Tuning a nanobody against a Catenulispora protein

The starting design was a 120-residue nanobody modeled against squamosa promoter-binding protein 15 from Catenulispora, or possibly one domain of it.

Target: MSHLTDIMVSVGFPDQPTVEALSRWIDEEAPVRGVGGPVEGRWVGNLAETTGPRTQWGGGKAPGCVVFAGTLNHVDIGGLLAHIASVQWRAPEVLQVFVLDEYDTVFQVWMFQDGRLCPMIGPRAEPPARQA

Starting nanobody: QVQLQESGGGLVQPGGSLRLSCAASGSTGIGIFQGWYRQDPGKGRELVALIYHSGYTKYAGSVKGRFTISRDNAKNTVYLEMSSLKPEDTAVYYCNAAFRDSGGIFYAFWGQGTQVTVSS

Co-folded model of the target and the binder:
Amino acid sequence: MSHLTDIMVSVGFPDQPTVEALSRWIDEEAPVRGVGGPVEGRWVGNLAETTGPRTQWGGGKAPGCVVFAGTLNHVDIGGLLAHIASVQWRAPEVLQVFVLDEYDTVFQVWMFQDGRLCPMIGPRAEPPARQA
Amino acid sequence: QVQLQESGGGLVQPGGSLRLSCAASGSTGIGIFQGWYRQDPGKGRELVALIYHSGYTKYAGSVKGRFTISRDNAKNTVYLEMSSLKPEDTAVYYCNAAFRDSGGIFYAFWGQGTQVTVSS
């Protein structure tokens, strides 16, 4: 039985190689839900780059970020996030990890604060009050 | 705050053995994994061995059968028993550990590294 989790990772340009290494780690070593470690023969998936040099902006300027995304099957989300927290990111202050488990309705966003990977409150703020 | 204290590195002849220790101190929360990476000058860090809270262990192919990782829960310490050491095992070895606190925050620590040198 499948159990899908959608993952997006947005990083600054200095971390292009870092997020590529993360995708390789997920492909080869991601921990499996319920097991707490990788399982030989149980592939959870990988992440692919969604932001190419010209996918959204056709001019000579680079995009503001690099985004890798994918849908993982039976990934241990805690193990994945623990690994991301352990990676030596060049610019952790702009890293965002979006996680949507198939039983959830919206992505949970994770960001570094003081060297720790923290869950962020989603955008549920009420609109500003209307003025006359 | 968590601190990792590494010990056990040094100079050894090929075929020799070393035991590395990594003790975690402070408020650790729930451990996710602990283990060892190593780094040659000018290269990125390479996984050597990890032990997950579940007890699952992972080894790099180059050390399988020669290195053994274990955990002493009473001392909150992870050990790497290194045997049949080869010159290519020469590197700085870094302890790495990841935790989750009661608020759901993930954090990880790296030791400062310990030098292992294998030469005749």

The structures here were computed, not measured, so every effect on binding is a prediction. Numbering runs sequentially along each chain rather than following an antibody scheme.

The nanobody's I32 and F33 (CDR1) and A98 and A108 (CDR3) rested on the target helix spanning G78 to S86. F106, also in CDR3, bridged that helix and the neighboring strands, flanked by I105 and Y107. CDR2 met the target's G36–P38 loop and E29, while framework residues R45 and W110 hydrogen-bonded to target Q88 and S86. Each mutant was built on and compared with the best design so far, called the reference. Substitutions always refer to the nanobody.

1. F33Y/S54T was predicted to be severely damaging. F33 had packed against target A82, H83 and S86, and S54 had hydrogen-bonded to the backbone of target G36. The mutant had no reliable docked structure, so neither the added hydroxyl nor the added methyl could be singled out.

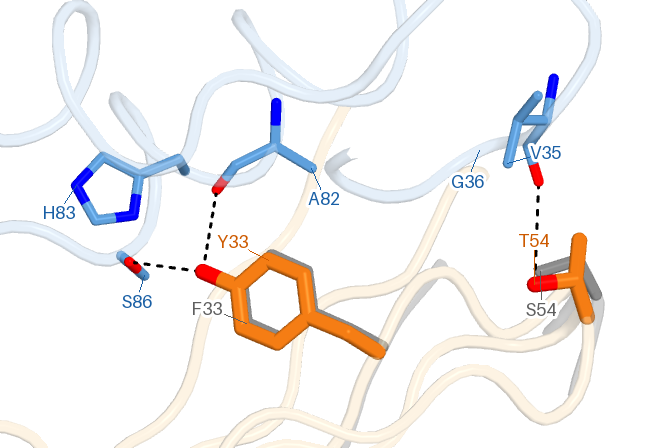
F33Y/S54T near target G36, A82, H83 and S86, with old side chains gray, new ones orange and target residues blue. Throughout, dashed lines are the polar contacts of just the one model drawn; some don't hold up in repeat predictions, and the text doesn't count them.

2. A98W/F106V was also predicted to be highly damaging. A98 had sat against target A82, while F106 had contacted target G78, L81, A82 and W110 and made a backbone hydrogen bond with L117. No convincing pose remained. Tryptophan may have crowded the helix, valine may have left a gap, or both.

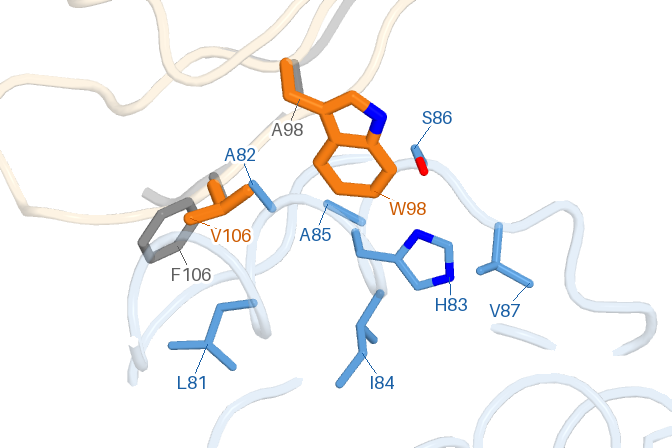
A98W/F106V overlaid on the reference pose, beside target L81 through V87.

3. The prediction for F33Y/Y52K was strongly damaging, with no settled binding mode. Y52 had lain across target G36, G37 and P38, where a flexible, charged lysine seems a poor replacement for a flat ring. F33Y had now appeared in two failures, though never alone.

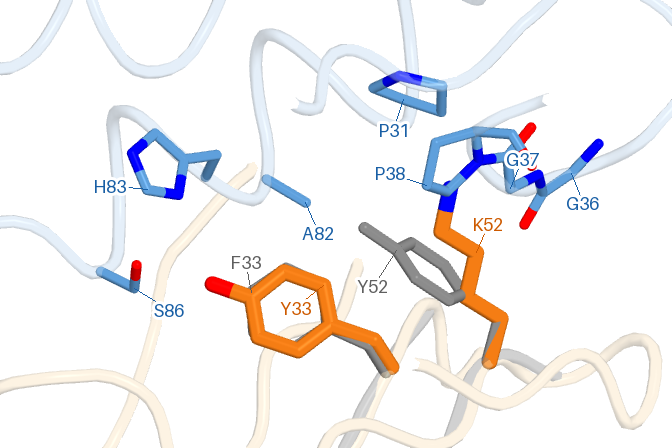
F33Y/Y52K overlaid on the reference pose, near target G36–P38, A82, H83 and S86.

4. Y56N was predicted to be advantageous and became the reference. The CDR2 tyrosine had packed on target G37 and P38. Asparagine kept the G37 contact and hydrogen-bonded to the P38 backbone, suggesting that a small amide could use the loop's exposed polar groups better than a large ring.

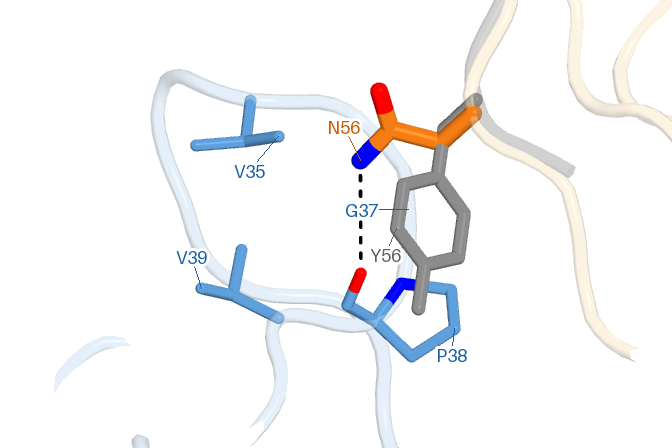
Y56N beside target V35, G37, P38 and V39.

5. S54Y/F106S/Y107S was predicted to be very damaging, and the mutant could not be placed with confidence. It replaced a serine bonded to the backbone of target V35, the F106 ring between helix and strand, and a tyrosine lying against target R116. Losing F106's broad packing was one plausible cause among several.

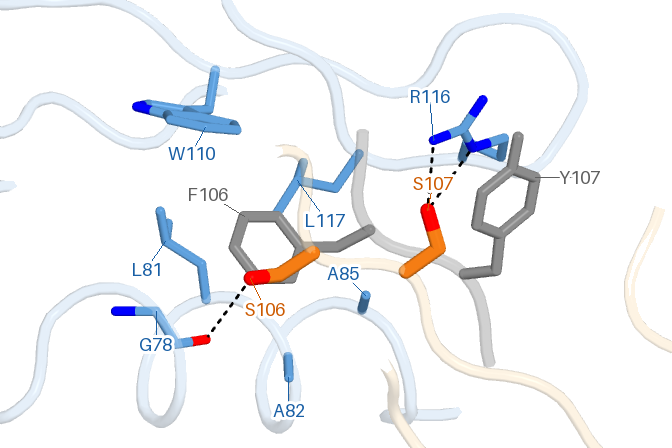
F106S and Y107S near target L81, A82, W110, R116 and L117.

6. F33L was predicted to be advantageous and was carried forward. Phenylalanine had touched target A82, H83 and S86, whereas leucine touched only H83, and the nanobody's Y52 gained a hydrogen bond to the backbone of target E29. The smaller side chain may have let the rest of the interface settle more comfortably.

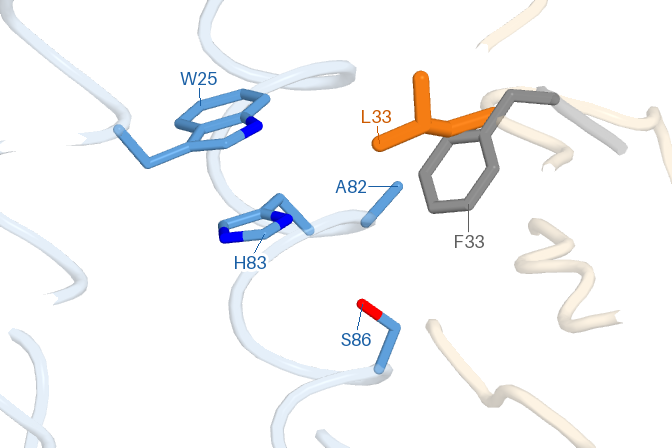
F33L with target W25, A82, H83 and S86.

7. G103R was predicted to be tolerated, with no real change, and was not kept. This CDR3 glycine had made no consistent target contact. Arginine brought a positive charge near target R116, while the nanobody's R45 gained packing on target Q88. Any repulsion was apparently small or offset.

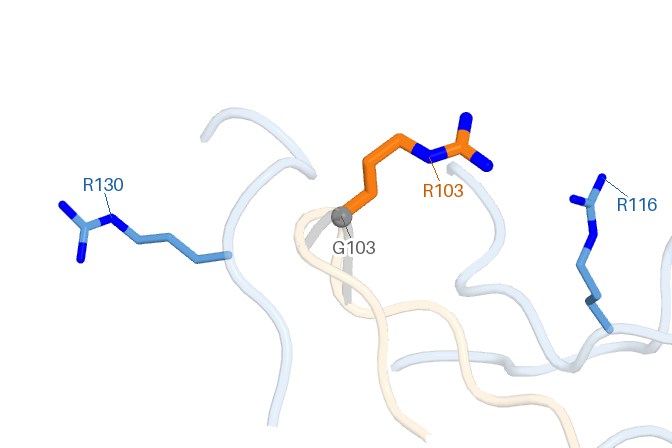
G103R with target R116 and R130.

8. For I105L/F106N/Y107V, the predicted effect was severely damaging. I105 had packed on target R116 and C118, and Y107 on R116. With these changed and a polar amide replacing the F106 ring, no credible pose emerged. As in mutants 2 and 5, position 106 had not changed alone.

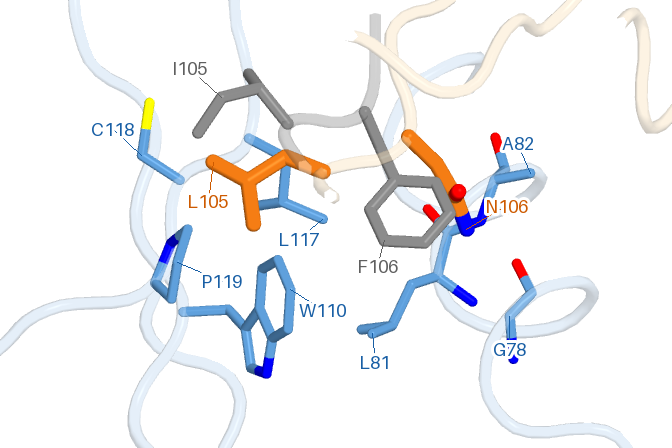
I105L and F106N overlaid on the reference pose, near target L81, W110 and L117–P119.

9. F106V alone was predicted to be highly damaging, enough by itself to leave the docking unresolved. Valine is hydrophobic but short and branched, and probably could not span target G78, L81, A82 and W110 as the ring had. That packing may also have held the backbone in place against target L117.

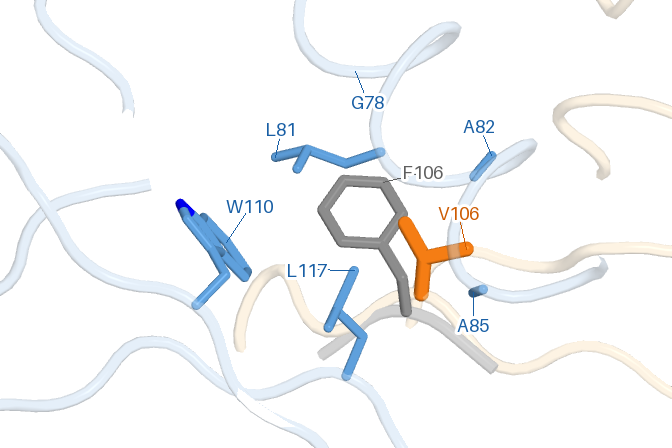
F106V overlaid on the reference pose, among target G78, L81, A82, W110 and L117.

10. S54Y/K58E/F106E was predicted to be strongly damaging, again without a dependable pose. S54 had hydrogen-bonded to target G36, and K58 had formed a salt bridge with target E29. The substitutions added bulk at the loop, reversed that lysine's charge and put an acid at F106's nonpolar site. Any of these could have contributed.

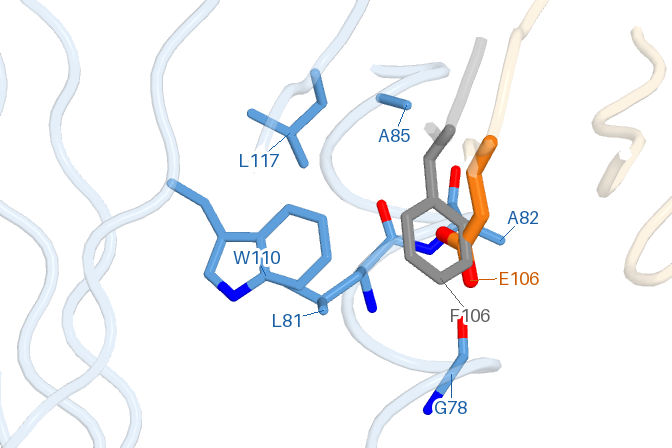
F106E overlaid on the reference pose, among target G78, L81, A82, W110 and L117.

11. I32V/S54T/K58T was predicted to be advantageous, giving a new reference. V32 kept the contact with target A82. T54 packed on target V35 and G36, its hydrogen bond moving from the G36 backbone to that of V35. T58 traded the salt bridge with target E29 for a hydrogen bond, while the nanobody's N56 lost its bond to target P38. No single substitution could be credited, but S54T was evidently acceptable here, pointing more suspicion at F33Y in mutant 1.

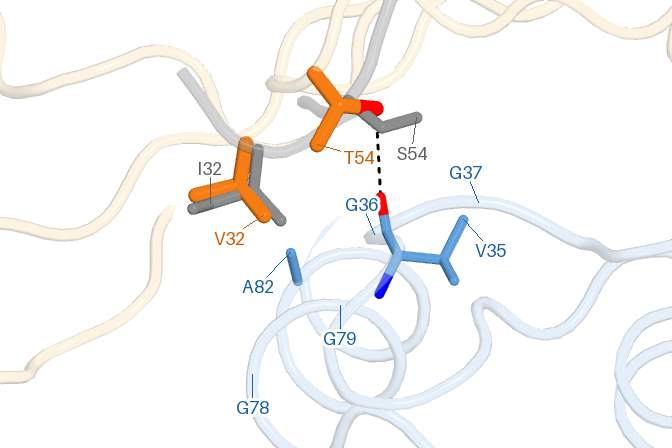
I32V and S54T near target V35–G37, G78, G79 and A82.

12. T58S/A98V/F106Y was predicted to be advantageous, and all three were retained. S58 preserved the contacts with target E29 and P38, and V98 reached target S86 as well as A82. Y106 lost the contact with target W110 but kept the helix packing and the L117 backbone bond, consistent with a need for an aromatic ring. Framework Y37 gained a hydrogen bond to target S86 as the nanobody's W110 lost one. The benefit could not be divided among the three.

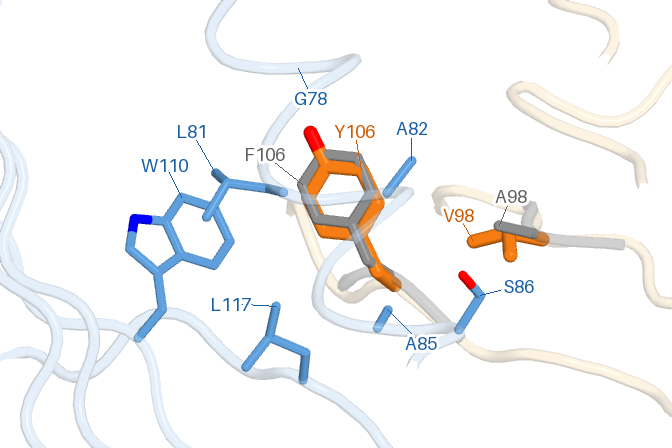
A98V and F106Y near target L81, A82, S86, W110 and L117.

13. Y52F was predicted to be tolerated but neutral, so tyrosine stayed. Phenylalanine kept the packing on target P31, G36 and G37 and added W25 and P38, while the nanobody's N56 lost a hydrogen bond to the target V35 backbone. The hydroxyl at 52 therefore seemed dispensable.

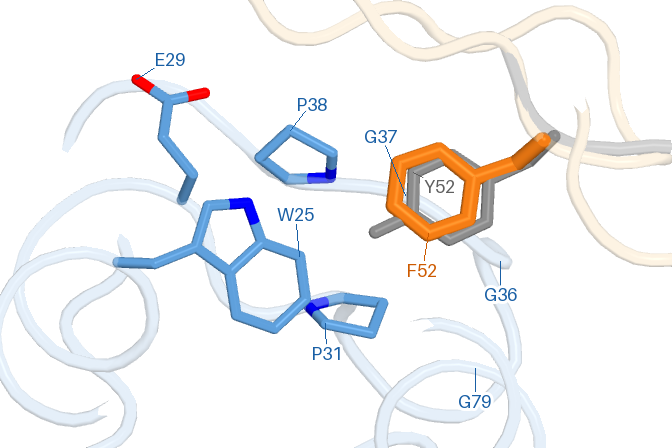
Y52F with target W25, P31 and G36–P38.

14. The pair I30T/Y107S was predicted to be advantageous and became the reference. Position 30, in CDR1, had no persistent target contact before or after, and serine at 107 touched target R116 just as tyrosine had. The contacts did not explain the gain, although they showed that this design could do without a ring at 107.

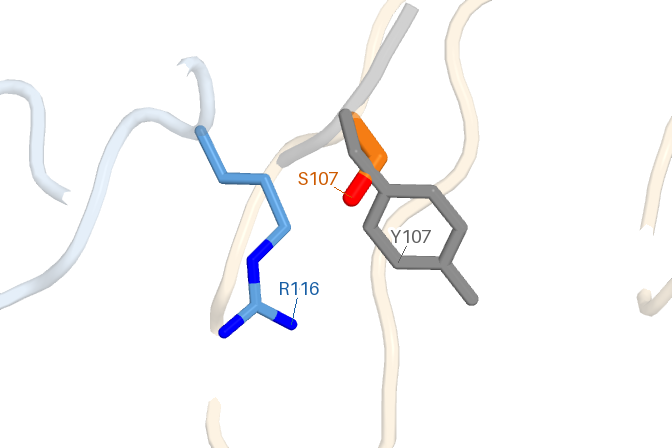
Y107S beside target R116.

15. Y52H/T54W/S58H was predicted to be severely damaging. H52 only grazed target W25 and G36, where tyrosine had covered P31, G36 and G37. W54 kept the hydrogen bond to target V35 but not to G36, and H58 left target P38 to bond with E29. The nanobody also lost L50's packing on target W25 and K64's salt bridge with E29, suggesting that the combined changes had unseated CDR2.

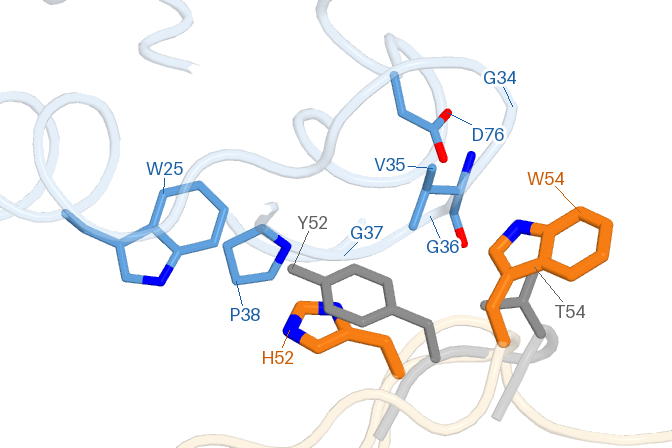
Y52H and T54W near target W25 and G34–P38.

16. T54L was predicted to be damaging, though less drastically. Threonine had hydrogen-bonded to the backbones of target V35 and G36, whereas leucine merely brushed G34 and V35. The nanobody's N56 shifted its bond from target V35 to P38. A small hydroxyl side chain probably suited this exposed backbone better than a larger hydrocarbon.

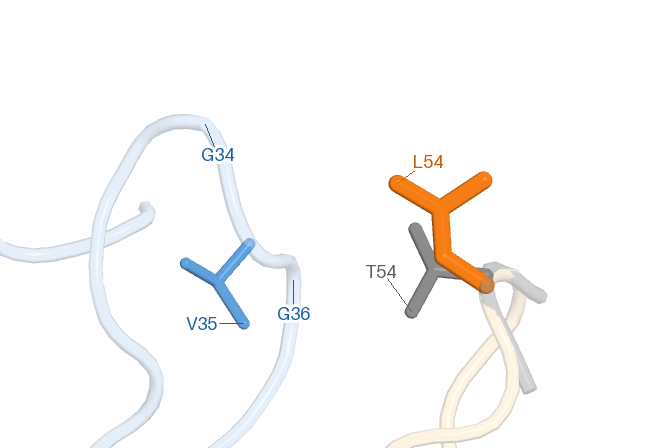
T54L beside target G34, V35 and G36.

17. Y52K/N56Y/G103R was predicted to be very damaging. K52 retained only target G36 from the ring's contacts, Y56 exchanged a hydrogen bond to target V35 for packing on G37, and R103, like glycine, scarcely reached target P119. The nanobody's L33, L50 and T54 each lost an interaction too. Since G103R had been neutral earlier, the CDR2 substitutions were the likelier causes.

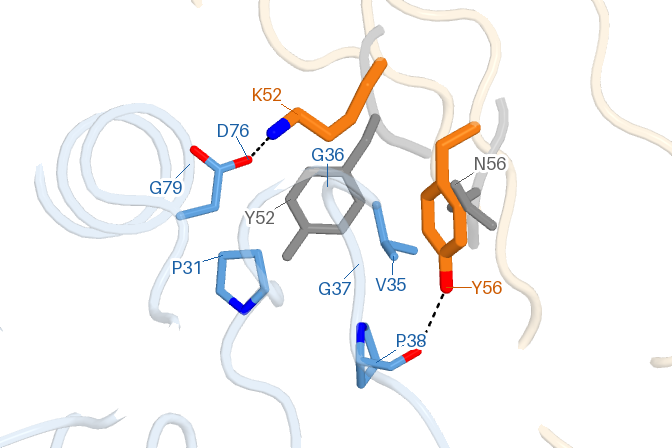
Y52K and N56Y near target P31 and V35–P38.

Mutant 14 was the best design overall, predicted to be far better than the start, with a confidently modeled interface. It carried I30T, I32V, F33L, S54T, Y56N, K58S, A98V, F106Y and Y107S.

Final nanobody: QVQLQESGGGLVQPGGSLRLSCAASGSTGTGVLQGWYRQDPGKGRELVALIYHTGNTSYAGSVKGRFTISRDNAKNTVYLEMSSLKPEDTAVYYCNAVFRDSGGIYSAFWGQGTQVTVSS

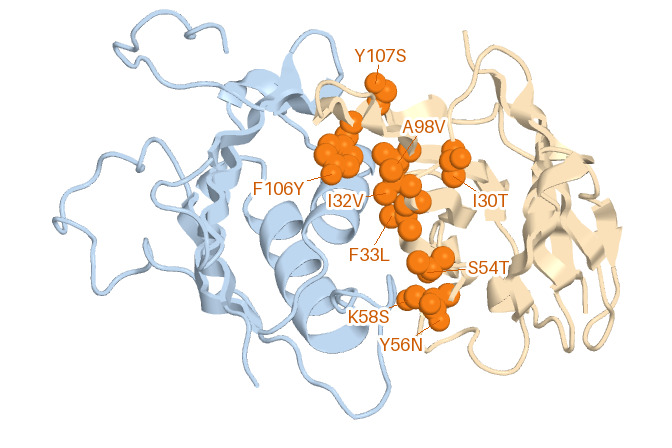
The final complex, with the target pale blue, the nanobody pale orange and side chains that differ from the start as orange spheres.

Above all, the predictions favored an aromatic ring at nanobody position 106. The final tyrosine packed on target G78, L81, A82 and W110 and paired its backbone with L117, while neighboring I105 and S107 lay against target R116. Along the target helix, modest hydrophobic side chains fared well: leucine at 33 and, in combination with other changes, valine at 32 and 98.

At the target's glycine-rich loop, the predictions favored tyrosine or phenylalanine at nanobody position 52, threonine or serine at 54 and asparagine at 56, combining flat packing with hydrogen bonds to the backbone. A small hydroxyl residue sufficed at 58. They argued most directly against valine at 106 and leucine at 54. Other nonaromatic residues at 106, tyrosine at 33, tryptophan at 98, lysine or histidine at 52 and large rings at 54 also looked worth avoiding, though each was tested only alongside other substitutions.